Interviewer: What surface does the binder cover on this CYTH domain-containing protein from Actinomycetota?

Designer: It covers strands and neighbouring loops bearing both hydrophobic and charged side chains. Every structure and effect described here comes from computational prediction, not measurement.

Interviewer: The target sequence is: MERERRFLLAGPPARSRVTVARVITDRYLVGTRLRLRRADFPGGGCELKLTQKVPVPRPGGVQGLVTSTYLSPAEYELLASLPAAVVCKTRLSVPPLGVDVFEGLLQGLVLAEAEFATEEEALSFVPPAGCVAEVTYDVASPEGVSSRPLARKCSGG

The starting minibinder, 67 residues long, is: DDDDDDDDDDDDDDDDDFNLSIFNNLIKLLRQMREEVKEFTPELSNSDFSPGEMLKIFLRYLTPFLQ

What does Arg34Gly + Glu53Tyr + Lys56Ala do?

Designer: Predicted affinity is about the same. The binder shifts, and its three new residues only graze the target. Dropping Arg34 removes a positive charge near target Arg33, but Ala56 loosens contact with target Ala133, so effects may cancel. The starting design remains the incumbent, the best so far.

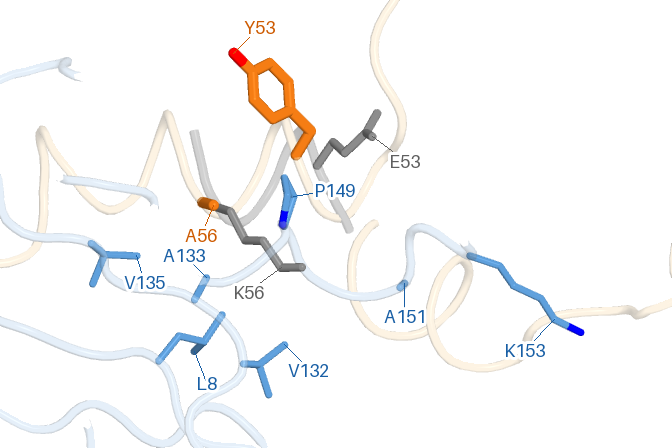
Binder substitutions Lys56Ala and Glu53Tyr near target Ala133, Val135 and Pro149, with old side chains gray, new ones orange and target residues blue. The close-ups each come from a single predicted structure, whose polar contacts are dashed; the description keeps to bonds found in a majority of the models.

Interviewer: And Arg34Gly alone?

Designer: Predicted affinity is higher, making this the incumbent. The binder's loop sheds the like charge, and Gly34 and Gln32 form backbone hydrogen bonds with target Thr32 and Gly31, respectively. Less repulsion and glycine's flexibility probably let it settle closer.

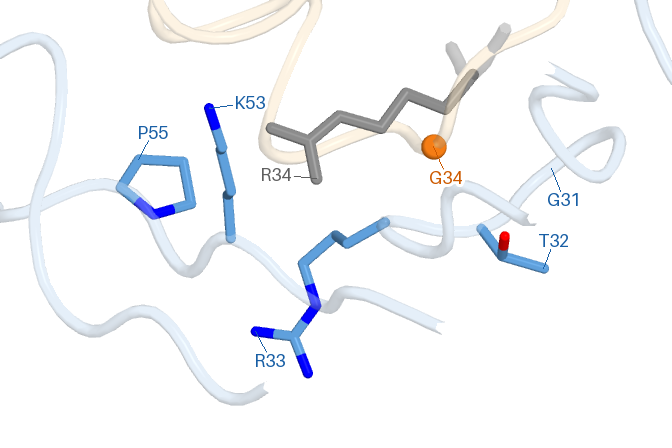
Arg34Gly beside target Gly31, Thr32 and Arg33.

Interviewer: What about Thr63Tyr?

Designer: It gives higher predicted affinity and is kept. In the binder's second helix, threonine touches only target Leu111. Tyrosine also reaches target Arg6 and Phe102 and hydrogen-bonds to Asp100. A large ring with a polar tip seems to suit this mixed surface.

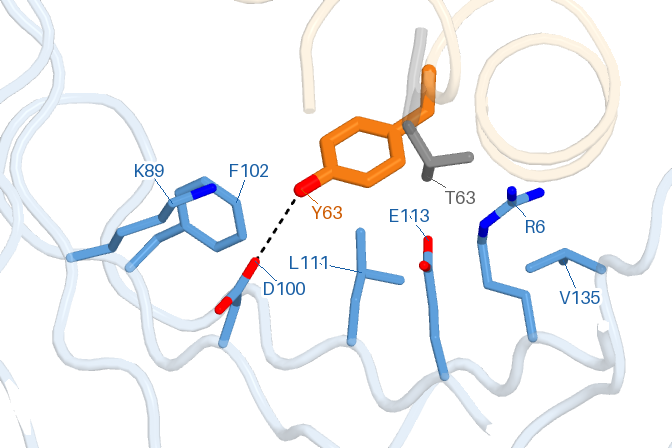
Thr63Tyr among target Arg6, Asp100, Phe102 and Leu111.

Interviewer: How does Gly52Leu + Leu62Phe fare?

Designer: Predicted affinity is higher, and both carry forward. Binder Leu52 meets target Val132, where glycine had no stable contact, while Phe62 finds no lasting partner. As the binder shifts, its Tyr63 hydrogen-bonds to the backbone of target Ala112. Neither substitution can be credited separately.

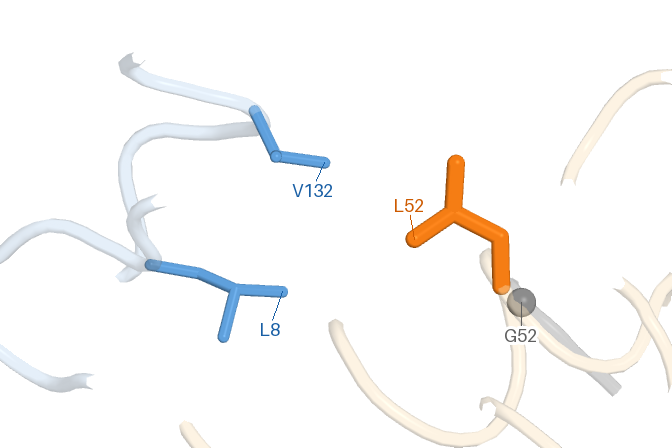
Gly52Leu near target Leu8 and Val132.

Interviewer: What happens with Lys28Glu?

Designer: Predicted affinity is essentially unchanged, so the incumbent stays. Neither side chain at this first-helix position keeps contact with the target, probably explaining why charge reversal matters little.

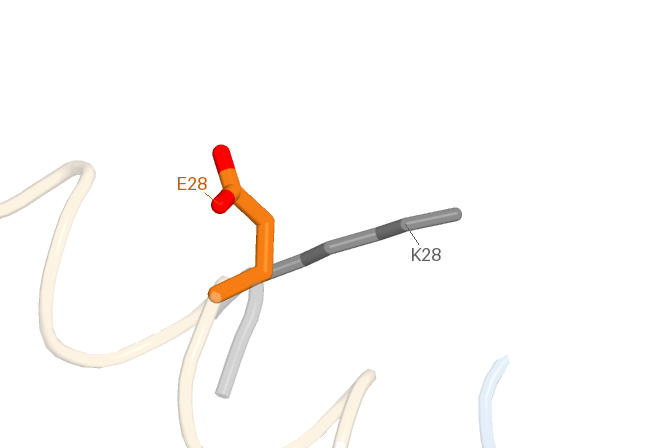
Lys28Glu, with no target residue close enough to draw.

Interviewer: And Asp15Arg + Ile22Leu + Pro64Arg?

Designer: The design has lower predicted affinity and is dropped. Binder Arg15 only brushes the target, and Leu22 retains contact with target Leu106 and Leu109. Binder Arg64 gains a salt bridge to target Glu4 but approaches the positive Arg6, a possible cost.

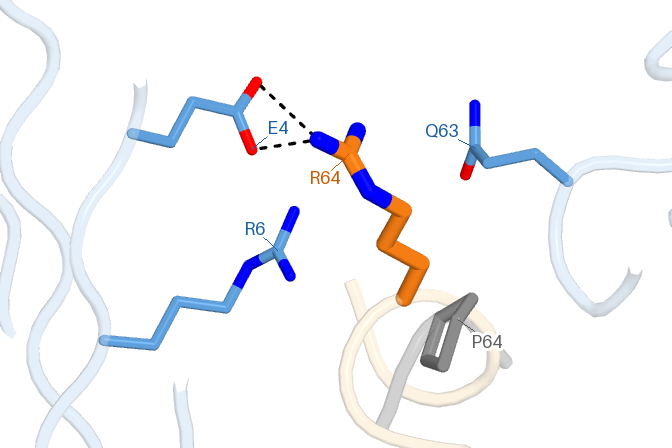
Pro64Arg near target Glu4, Arg6 and Gln63.

Interviewer: What does Met33Ala + Pro64Arg give?

Designer: Lower predicted affinity, so it is set aside. Binder Arg64 meets the same mixed charges, while Ala33 gives up methionine's close fit against target Tyr28. Either could be responsible.

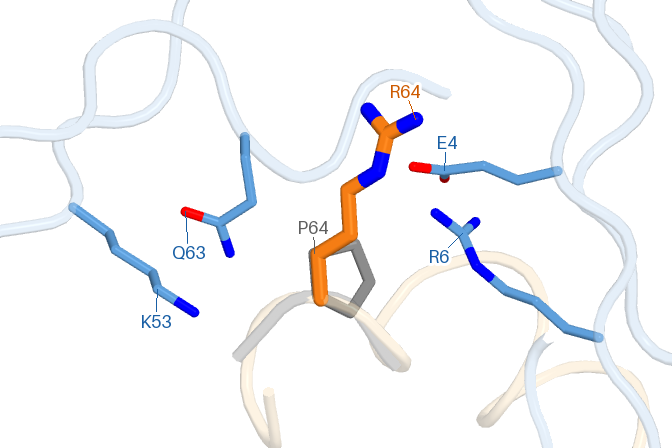
Pro64Arg among target Glu4, Arg6, Lys53 and Gln63.

Interviewer: How about Met33Ala + Pro64Tyr + Phe65His?

Designer: Predicted affinity is lower, and the incumbent stands. Backbone hydrogen bonds from binder positions 64 and 65 survive, but His65 loses phenylalanine's contacts with target Lys53 and Pro55, and Ala33 misses target Tyr28. Lost nonpolar contact, or the loss of proline's rigidity, may explain it.

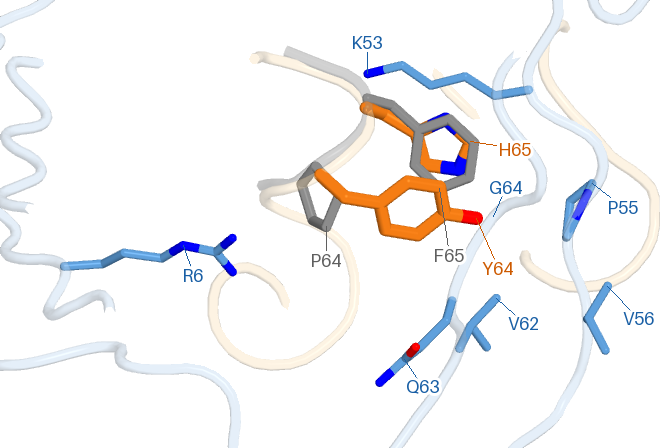
Phe65His and Pro64Tyr near target Lys53, Pro55 and Val62.

Interviewer: What does Phe18Leu do?

Designer: It leaves predicted affinity about level and is not adopted. Both binder side chains rest against target Gly108, so an aromatic ring appears unnecessary.

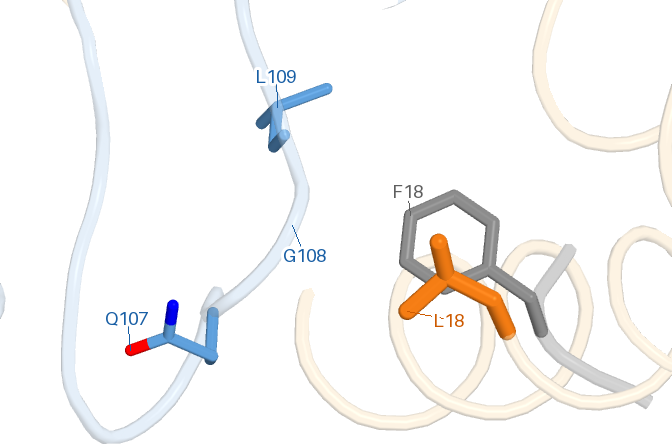
Phe18Leu beside target Gln107, Gly108 and Leu109.

Interviewer: And Leu59Ile?

Designer: Predicted affinity is lower, so leucine stays. Binder Leu59 nestles among target Leu8, Leu111 and Val135. Isoleucine, branching nearer the backbone, misses Leu8, and binder Leu66 loses target Phe102. Shape seems to matter beyond hydrophobicity.

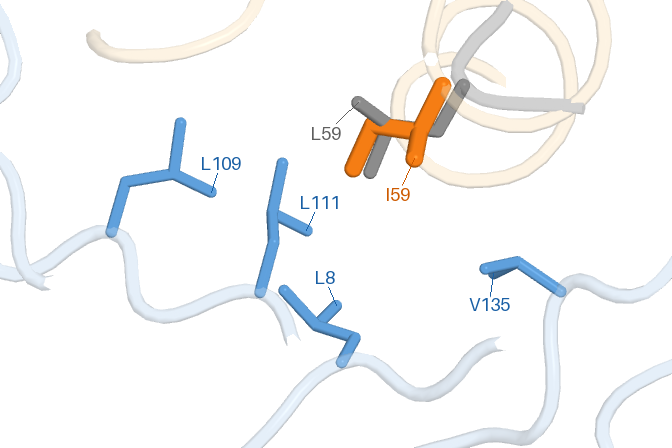
Leu59Ile among target Leu8, Leu109, Leu111 and Val135.

Interviewer: What about Ile57Arg + Tyr63Glu?

Designer: There is little change in predicted affinity, and the incumbent remains. Binder position 57 goes from marginal contact to none that persists. Glu63 trades most of tyrosine's contacts for a salt bridge with target Arg6, which may compensate.

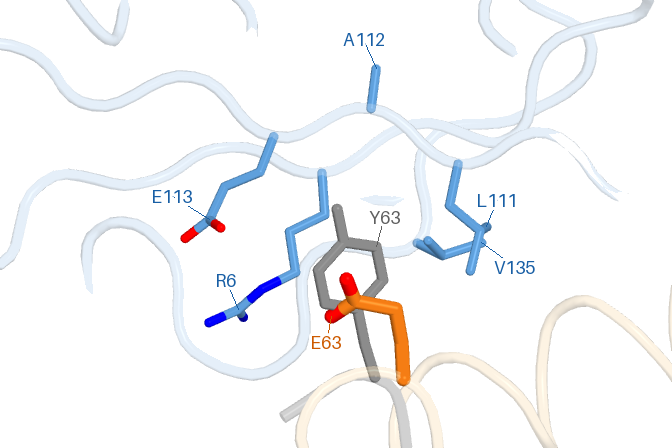
Tyr63Glu near target Arg6, Leu111 and Glu113.

Interviewer: How does Met33Trp + Glu53Lys + Arg60Asn come out?

Designer: Predicted affinity is far lower, and the design is discarded. Binder Trp33 adds contacts, Lys53 holds none, and Asn60 exchanges target Val135 for Tyr137. The binder moves, its Tyr61 losing target Tyr137 and its Tyr63 the bond to target Ala112. That disruption may contribute, but no single cause is isolated.

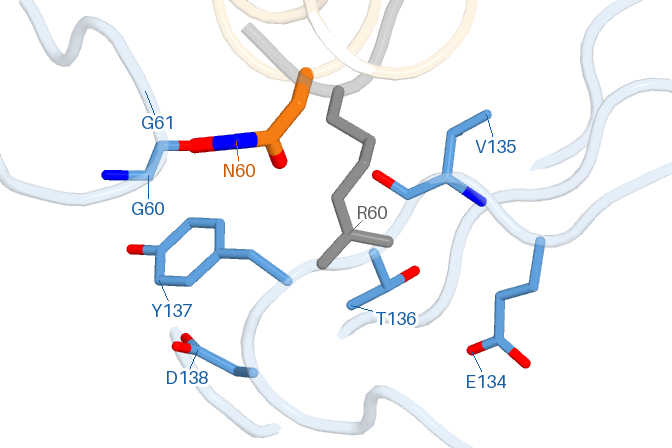
Arg60Asn near target Val135, Thr136 and Tyr137.

Interviewer: And Glu35Ile + Phe40Leu + Leu59Ile?

Designer: Predicted affinity holds roughly steady, so nothing is kept. Binder Ile59 again misses target Leu8. However, binder Ile35 leans on target Pro55, while Leu40 moves from that proline to target Pro57 and Val62. These loop contacts may offset the loss.

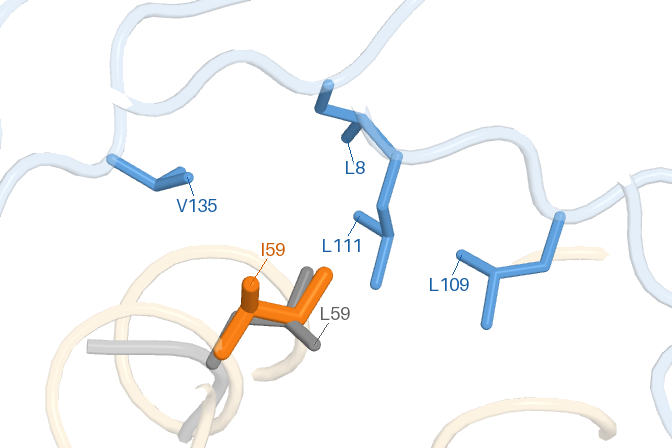
Leu59Ile near target Leu8, Leu111 and Val135.

Interviewer: What happens with Ile22Asn?

Designer: Predicted affinity is far lower, so isoleucine stays. It lies against target Leu106 and Leu109, whereas with asparagine the binder cannot be placed reliably. A polar amide probably suits that greasy patch poorly.

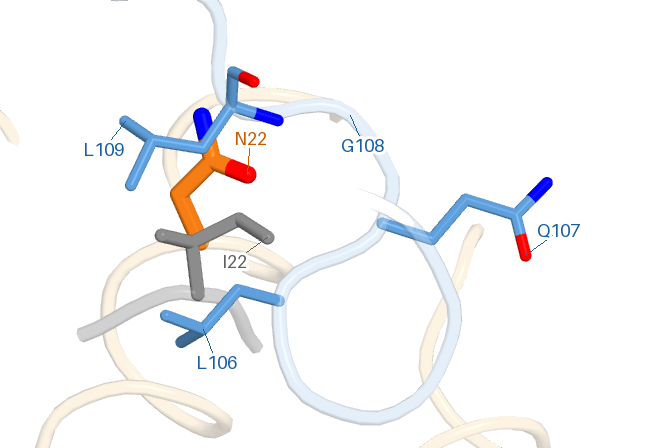
Ile22Asn beside target Leu106, Gly108 and Leu109.

Interviewer: What about Asp10Pro + Glu35Val + Lys56Ala?

Designer: With higher predicted affinity, this becomes the incumbent. Binder position 10 still makes no lasting contact, and Ala56 loosens its hold on target Ala133. Binder Val35 sits against target Pro55, which glutamate only skimmed, and binder Tyr61 and Phe62 engage target Val62. Better coverage of that loop is a plausible explanation, though the substitutions share the credit.

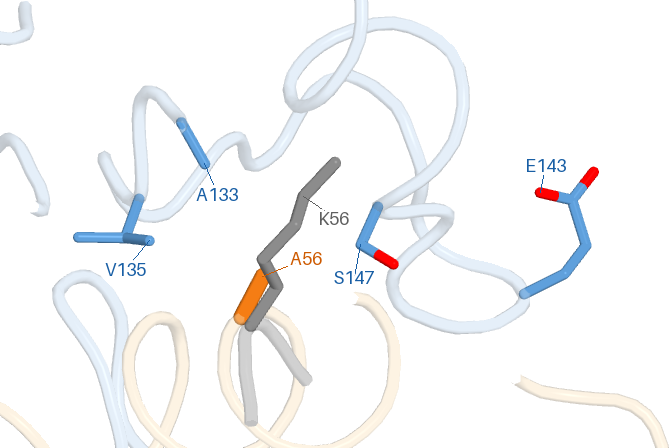
Lys56Ala near target Ala133, Val135 and Ser147.

Interviewer: And Leu52Lys?

Designer: Predicted affinity hardly moves, and leucine is retained. Both binder side chains touch target Val132, so lysine's hydrocarbon stem can apparently stand in.

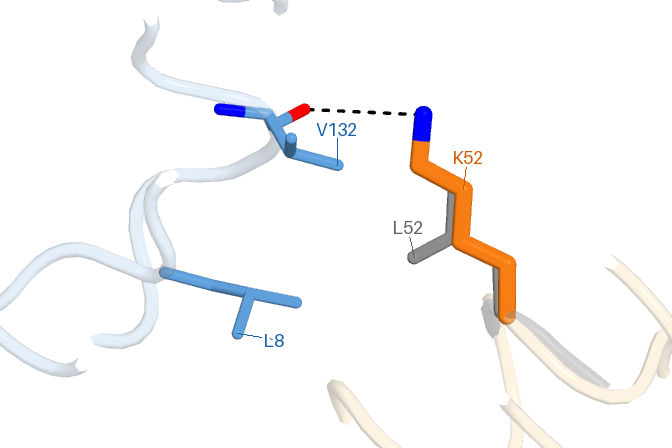
Leu52Lys near target Leu8 and Val132.

Interviewer: What does Phe40Val + Ala56Val + Tyr63Lys do?

Designer: Predicted affinity is lower, leaving the incumbent in place. Binder Val56 reaches target Val135 and Leu150, but Val40 loses phenylalanine's spread across target Pro55, Val56, Pro57 and Val62. Binder Lys63 abandons tyrosine's site for target Tyr137, perhaps repelled by target Arg6.

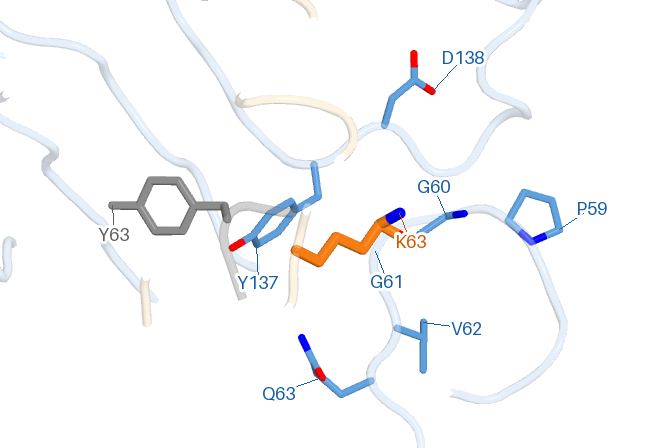
Tyr63Lys near target Val62, Gln63 and Tyr137.

Interviewer: Which design is best overall?

Designer: The one carrying Asp10Pro + Arg34Gly + Glu35Val + Gly52Leu + Lys56Ala + Leu62Phe + Thr63Tyr. Its predicted affinity is far higher than the starting design's, and its interface is modelled with confidence.

Its sequence is: DDDDDDDDDPDDDDDDDFNLSIFNNLIKLLRQMGVEVKEFTPELSNSDFSPLEMLAIFLRYFYPFLQ

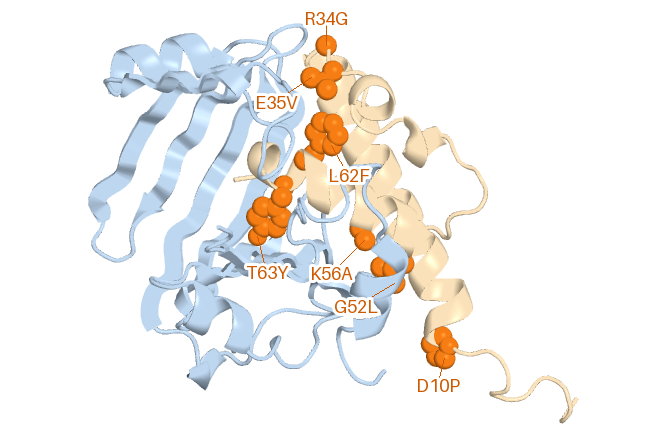
The final complex, with the target pale blue, the binder pale orange and side chains differing from the start as orange spheres.

Interviewer: So what does this target want from a binder?

Designer: The predictions favor a hydrophobic side chain at binder position 22 against target Leu106 and Leu109, and leucine at 59 reaching target Leu8, Leu111 and Val135. They favor glycine at binder 34, beside target Arg33, and tyrosine at 63, near target Arg6, although glutamate may serve there. Less certainly, since the evidence comes from combined substitutions, they favor Met33 against target Tyr28, proline at 64, and nonpolar residues at 35, 40 and 65 covering the target's Pro55 loop. Binder positions 18, 28 and 52 tolerate the alternatives tried. The predictions argue against a polar residue at 22, shortening side chains that cover hydrophobic patches, and positive charge facing target Arg6 or Arg33.